# Antibody Mutations Against Acyl Carrier Protein MbtL

The target is the mycobacterial acyl carrier protein MbtL: MSTEVAEKLEKILRGELAVSANEITRDKLLIDDLGLDSVGFALGLVLIEEQFGVTLTEDQLLVCDSFGDLVDIVSAGQATASSEATSALAE

The starting antibody Fv, with heavy (HC) and light (LC) chains each numbered sequentially: VH: QVQLKQSDAELVKPGASVKISCKASGYTFADHPMHWVKQKPEQGLDWIGYILAEADSIKYNEKFKDKVTLTADKSSSTASMHLNSLTSEDSAVYFCKRDSWSEFYWGQGTTLTVSS VL: DILMTQSHKFMSTSVGDRVSITCKASQDVDNFLAWYQQKPGRSPKVLIYSATSRKTGVPDRFTGSGSGTDFTLTISNVQSEDLTDYFCQQYLRTLNTFGVGTKLELK

All structures and binding effects here are computed predictions rather than experimental measurements.

## HC H32V and LC Y91L

Should HC H32V with LC Y91L be avoided?

Result: Yes, predicted binding drops sharply. In the starting design, HC H32 lies against target T57 and D59 and hydrogen-bonds to D59, while LC Y91 rests on target L62. The candidate has no reliable pose, and either lost ring could be responsible.

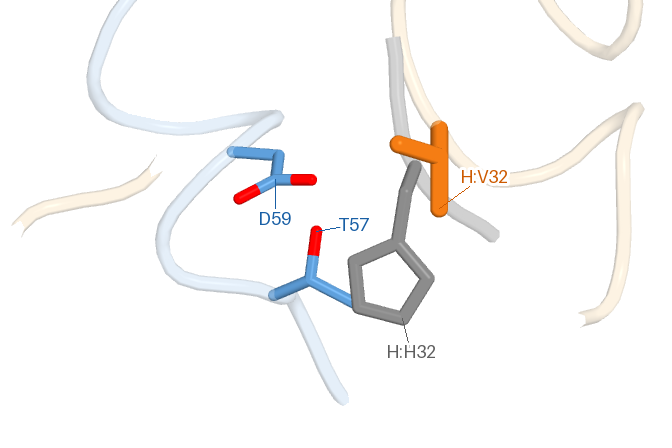
HC H32V beside target T57 and D59, with the old side chain gray, the new one orange and target residues blue. Throughout, dashed lines are the polar contacts of just the one model drawn; the text counts only contacts that most of the models share.

## HC L52R and LC F32I

Is the HC L52R, LC F32I candidate a poorer binder than the working design?

Result: Yes, it is predicted to be far poorer, with no dependable docking. HC L52 contacts target Q60 and I73, and LC F32 covers target I31 and L62. Adding a charge and shrinking a side chain may both disturb these largely nonpolar contacts.

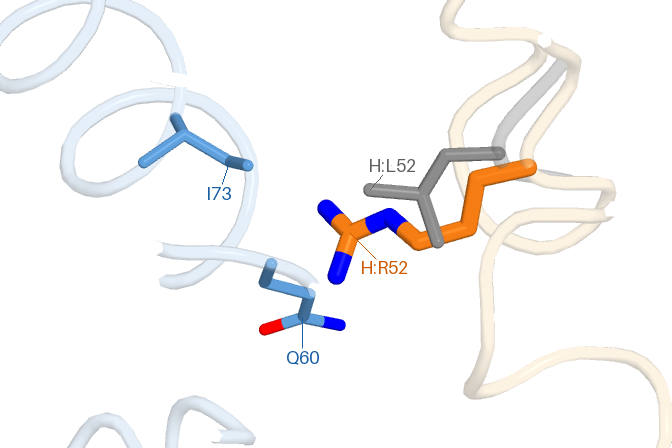
HC L52R near target Q60 and I73, with the candidate laid onto the earlier pose.

## HC M34I and HC W101F

What do HC M34I and W101F do to affinity?

Result: They leave predicted affinity about unchanged. HC position 34 makes no steady target contact with either residue. HC F101 meets target F41, E58 and L62 just as tryptophan does, so the smaller ring seems sufficient.

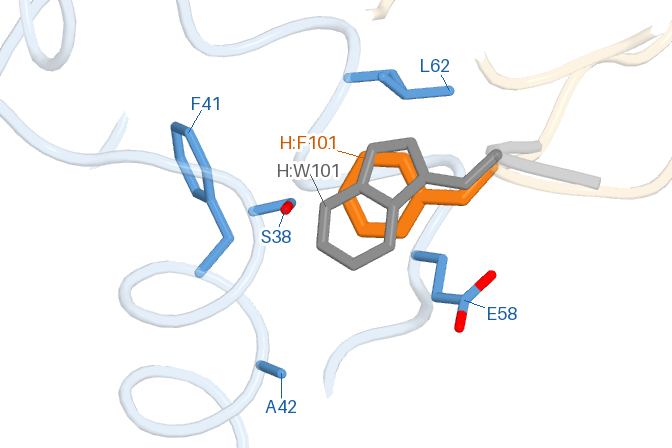
HC W101F among target S38, F41, A42, E58 and L62.

## HC D31E and HC M34I

Is the HC D31E, M34I candidate going to bind worse?

Result: No, about equally in the model. HC E31 keeps the backbone hydrogen bonds to target T57 and Q60, which need no particular side chain, and HC I34 again has no lasting contact. The starting design remains the working design.

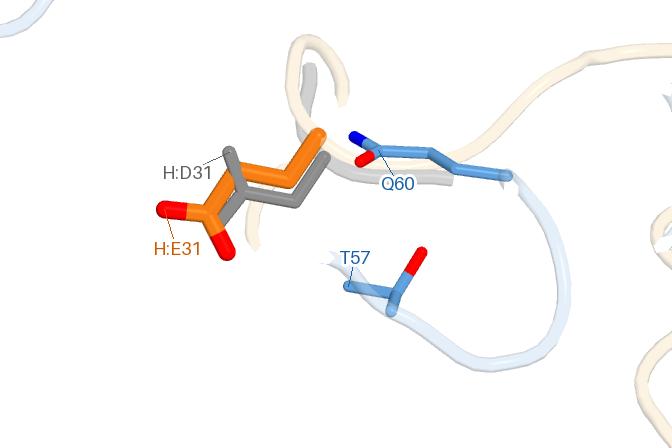
HC D31E next to target T57 and Q60.

## LC F32P and LC R93P

Should LC F32P with R93P be avoided?

Result: Yes, modelled binding falls steeply and the pose becomes uncertain. The mutations remove the LC F32 ring from target I31 and L62 and the LC R93 salt bridge to target D32. Proline also restricts the backbone, so both loops may change shape.

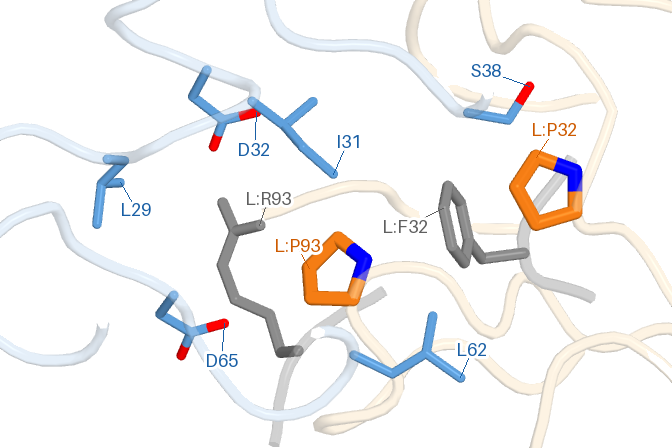
LC R93P and F32P with target L29, I31, D32, S38, L62 and D65.

## HC R98H and HC S100V

Is the HC R98H, S100V candidate a poorer binder than the working design?

Result: Yes, far poorer by prediction, with no convincing pose. HC R98 forms a salt bridge with target D59 that a shorter, mostly neutral histidine is unlikely to keep. HC S100 only grazes target E58, D59 and L62, but a branched valine could crowd the loop.

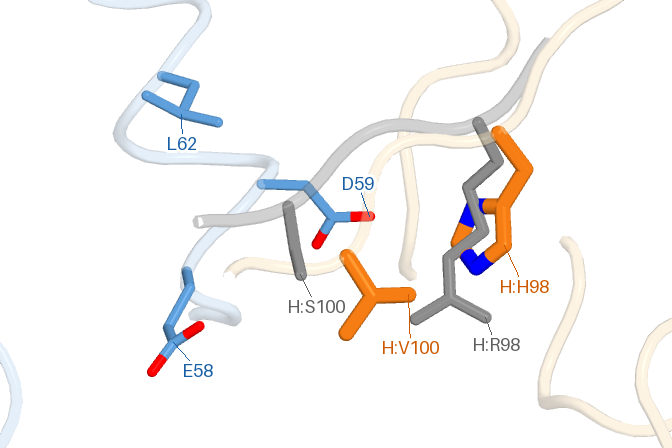
HC S100V and R98H near target E58, D59 and L62, with the candidate laid onto the earlier pose.

## HC H32M and HC R98V

What do HC H32M and R98V do to affinity?

Result: They greatly lower predicted affinity, and no trustworthy pose emerges. Target D59 loses both its hydrogen bond from HC H32 and its salt bridge from HC R98. Offering this carboxylate two nonpolar replacements at once is plausibly costly.

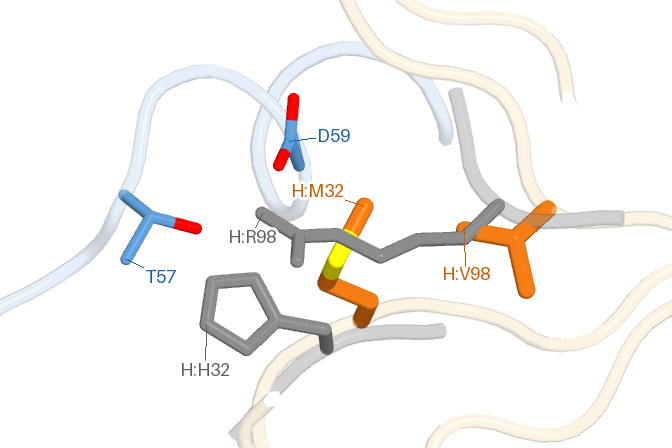
HC H32M and R98V beside target T57 and D59.

## HC Y50N and HC L52F

Is the HC Y50N, L52F candidate going to bind worse?

Result: Yes, worse in the model. HC Y50 packs against target V63, which asparagine hardly reaches, whereas HC F52 keeps leucine's contacts with target Q60 and I73. Weaker cover of V63 is a likely cause, and new contacts elsewhere, with target S38, L45 and the V63 backbone, do not compensate.

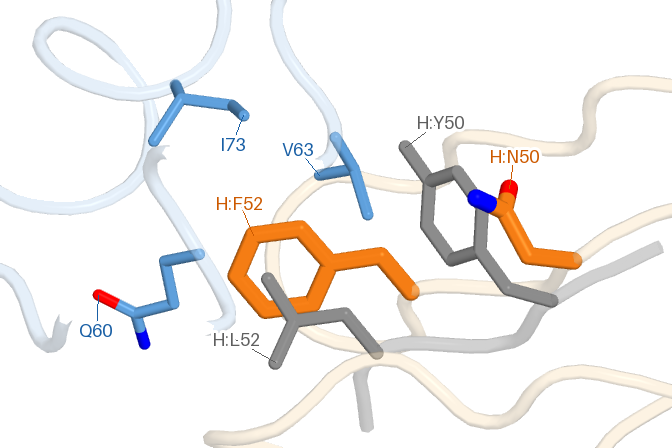
HC L52F and Y50N with target Q60, V63 and I73.

## HC D31E and LC T94V

Should HC D31E with LC T94V be avoided?

Result: No, the pair boosts predicted binding and enters the working design. LC T94 hydrogen-bonds to target D65 and the backbone of L62 and V63; the similarly shaped valine simply packs against V63 and D65. HC E31 keeps its backbone bond to target Q60 but not T57. Elsewhere, HC E54 gains a hydrogen bond to target Q60, and HC K59 one to the V63 backbone.

Since D31E looks neutral alongside M34I, valine is the likelier contributor, perhaps because it is easier to bury than threonine.

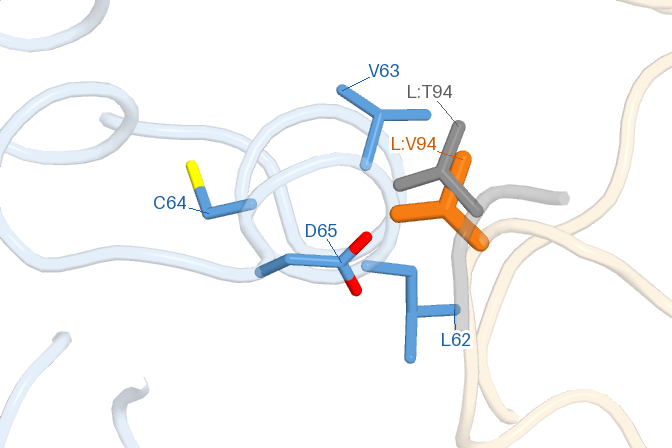
LC T94V against target L62, V63, C64 and D65.

## HC S57K and HC W101F

Is the HC S57K, W101F candidate a poorer binder than the working design?

Result: No, it is predicted to bind better, and both mutations carry forward. HC S57 has no steady contact, but lysine reaches target I73 and forms salt bridges with D69 and D72. HC F101 retains target E58 and L62 while giving up tryptophan's contacts with F41, A42, L45 and L61. With W101F apparently neutral earlier, the positive charge on this acidic helix probably explains the gain.

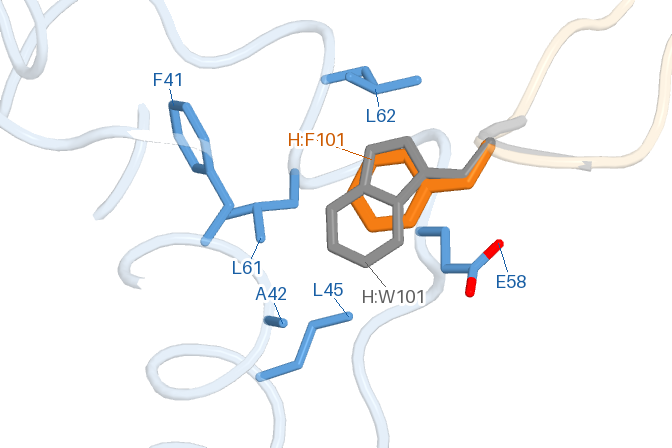
HC W101F with target F41, A42, L45, E58, L61 and L62.

## HC F101P and HC S102T

What do HC F101P and S102T do to affinity?

Result: They leave computed affinity much the same, so neither is kept. HC P101 still meets target L62 but loses E58, and HC T102 loses serine's faint touch on E58. HC Y50 gains a hydrogen bond to the target V63 backbone. An aromatic ring at HC 101 appears dispensable.

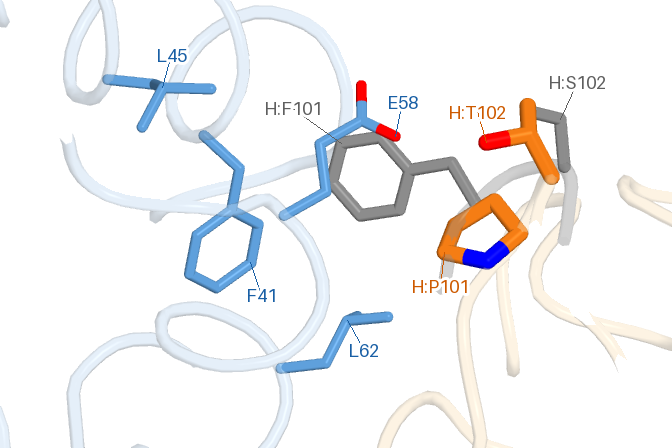
HC F101P and S102T near target F41, L45, E58 and L62.

## LC Y91G and LC R93A

Is the LC Y91G, R93A candidate going to bind worse?

Result: Yes, much worse by prediction, without a settled pose. Glycine removes the ring lying on target L62, and alanine can replace neither arginine's packing on target I31 nor its salt bridge to D32. Either loss could matter.

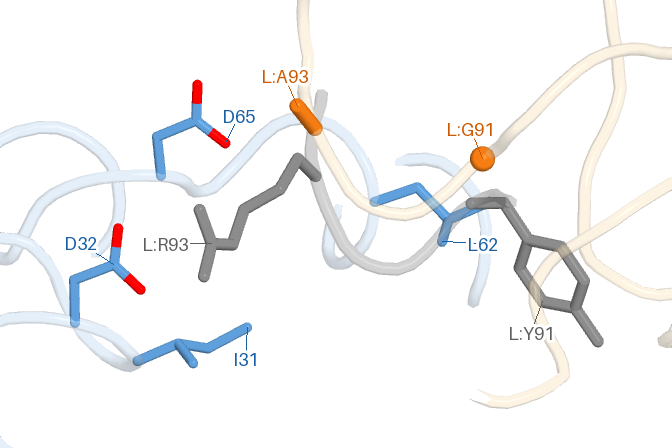
LC R93A and Y91G with target I31, D32, L62 and D65.

## HC A53V and HC R98F

Should HC A53V with R98F be avoided?

Result: No, predicted binding improves, and both join the working design. HC position 53 has no steady target contact before or after. HC F98 gives up the salt bridge and only brushes target D59, so that bridge is not essential, despite the earlier losses involving R98.

The benefit may be indirect. HC F101 loses its packing on target E58 and L62, but HC Y50 bonds to the V63 backbone, HC A55 meets I73, and HC K59 pairs with D65. Neither mutation can be credited alone.

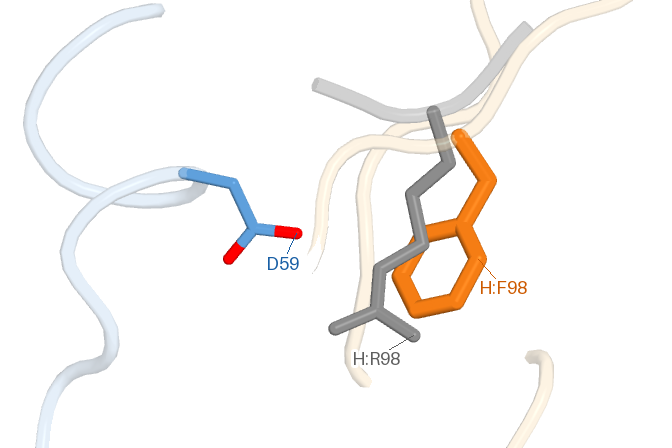
HC R98F beside target D59.

## LC Y91F and LC R93K

Is the LC Y91F, R93K candidate a poorer binder than the working design?

Result: Yes, it is predicted to be much poorer. LC F91 still rests on target L62, and LC K93 still pairs with target D32. Arginine's packing on target I31 disappears, as does the HC K59 bridge to target D65, but these modest changes do not fully explain so large a drop.

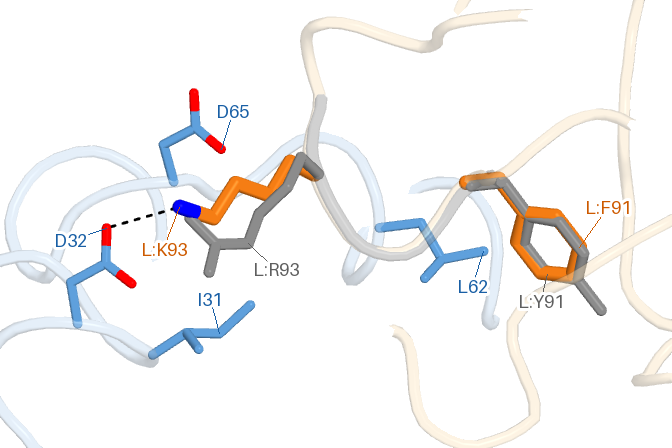
LC R93K and Y91F with target I31, D32, L62 and D65.

## HC H32Y and HC Y50L

What do HC H32Y and Y50L do to affinity?

Result: They lower predicted affinity sharply, and the antibody docks differently. HC Y32 lies against target E49 and L89 instead of T57 and D59. HC L50 has no steady contact, where tyrosine packs on target V63 and bonds to its backbone. Both original residues may help set the orientation.

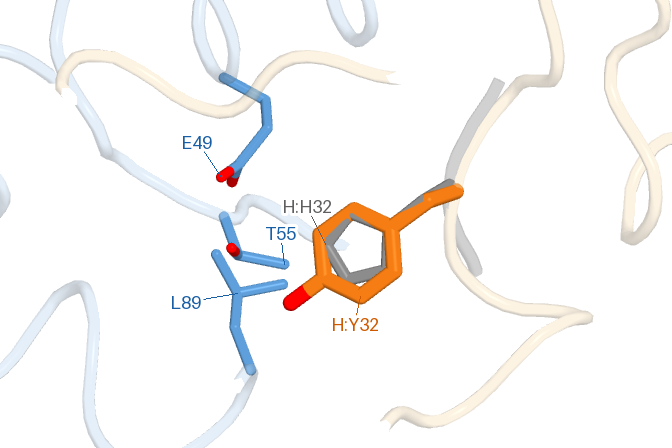
HC H32Y with target E49, T55 and L89, with the old binder laid onto the new pose.

## HC K57S and LC V94T

Is the HC K57S, LC V94T candidate going to bind worse?

Result: Yes, far worse in the model. Both positions revert to their starting residues. HC S57 loses the salt bridges to target D69 and D72 and the packing on I73. LC T94 regains hydrogen bonds to target V63 and D65, yet these do not offset the loss. This supports keeping lysine and valine, without separating their contributions.

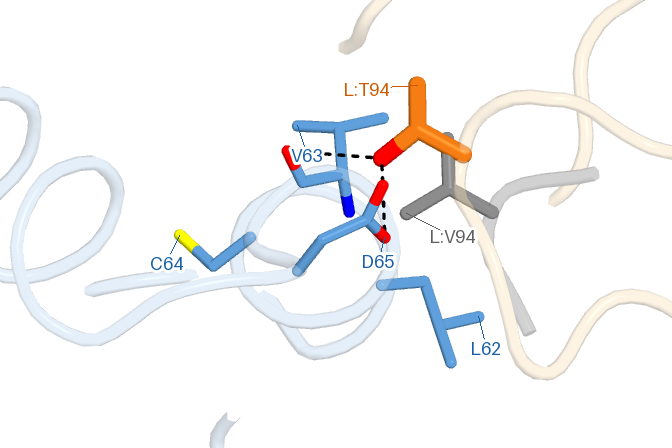
LC V94T against target L62, V63, C64 and D65.

## HC D99H and LC Y91V

Should HC D99H with LC Y91V be avoided?

Result: Yes, expected binding drops heavily. HC position 99 only skims target D59, with histidine also grazing L62. LC V91 scarcely reaches target L62, where tyrosine packs, and HC K59 loses its bridge to target D69. Reduced cover of L62 may contribute, though D99H could also alter its loop.

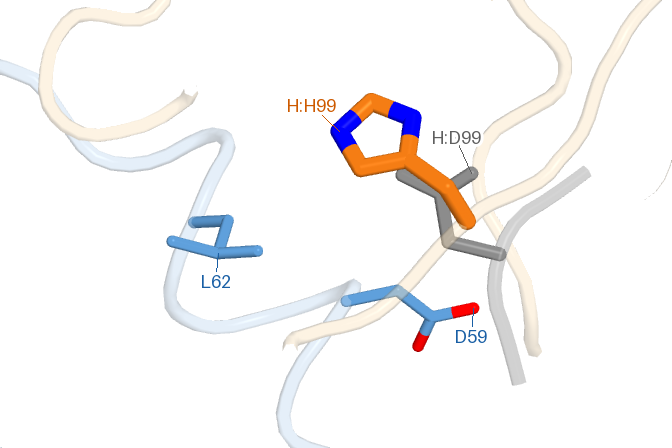
HC D99H near target D59 and L62.

## What MbtL wants from a binder

The best design carries HC D31E, A53V, S57K, R98F and W101F with LC T94V. It is predicted to bind far better than the start, with moderate confidence in the interface.

Its sequence: VH: QVQLKQSDAELVKPGASVKISCKASGYTFAEHPMHWVKQKPEQGLDWIGYILVEADKIKYNEKFKDKVTLTADKSSSTASMHLNSLTSEDSAVYFCKFDSFSEFYWGQGTTLTVSS VL: DILMTQSHKFMSTSVGDRVSITCKASQDVDNFLAWYQQKPGRSPKVLIYSATSRKTGVPDRFTGSGSGTDFTLTISNVQSEDLTDYFCQQYLRVLNTFGVGTKLELK

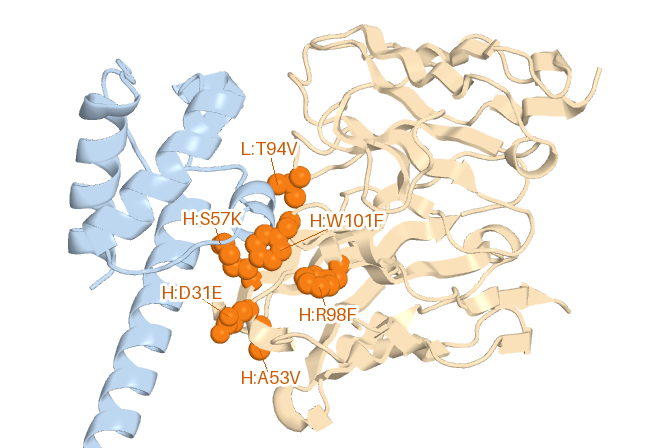
The final complex, with the target pale blue, the binder pale orange and side chains that differ from the start as orange spheres.

The predictions favor nonpolar cover for target I31, L62, V63 and I73, supplied by LC F32, Y91, L92 and V94 and HC P33, Y50 and L52. They favor positive side chains at the surrounding acids: HC K57 for target D69 and D72, HC K59 for D65 and D69, and LC R93 for D32. At target D59, they favor keeping the hydrogen-bonding HC H32, while HC 98 can be phenylalanine. HC 101 tolerates tryptophan, phenylalanine or proline.

The predictions argue against replacing HC H32 or Y50, or LC F32, Y91 or R93, and even the conservative Y91F, R93K pair fares badly. Because mutations always come in pairs here, these warnings apply most firmly to the combinations tried.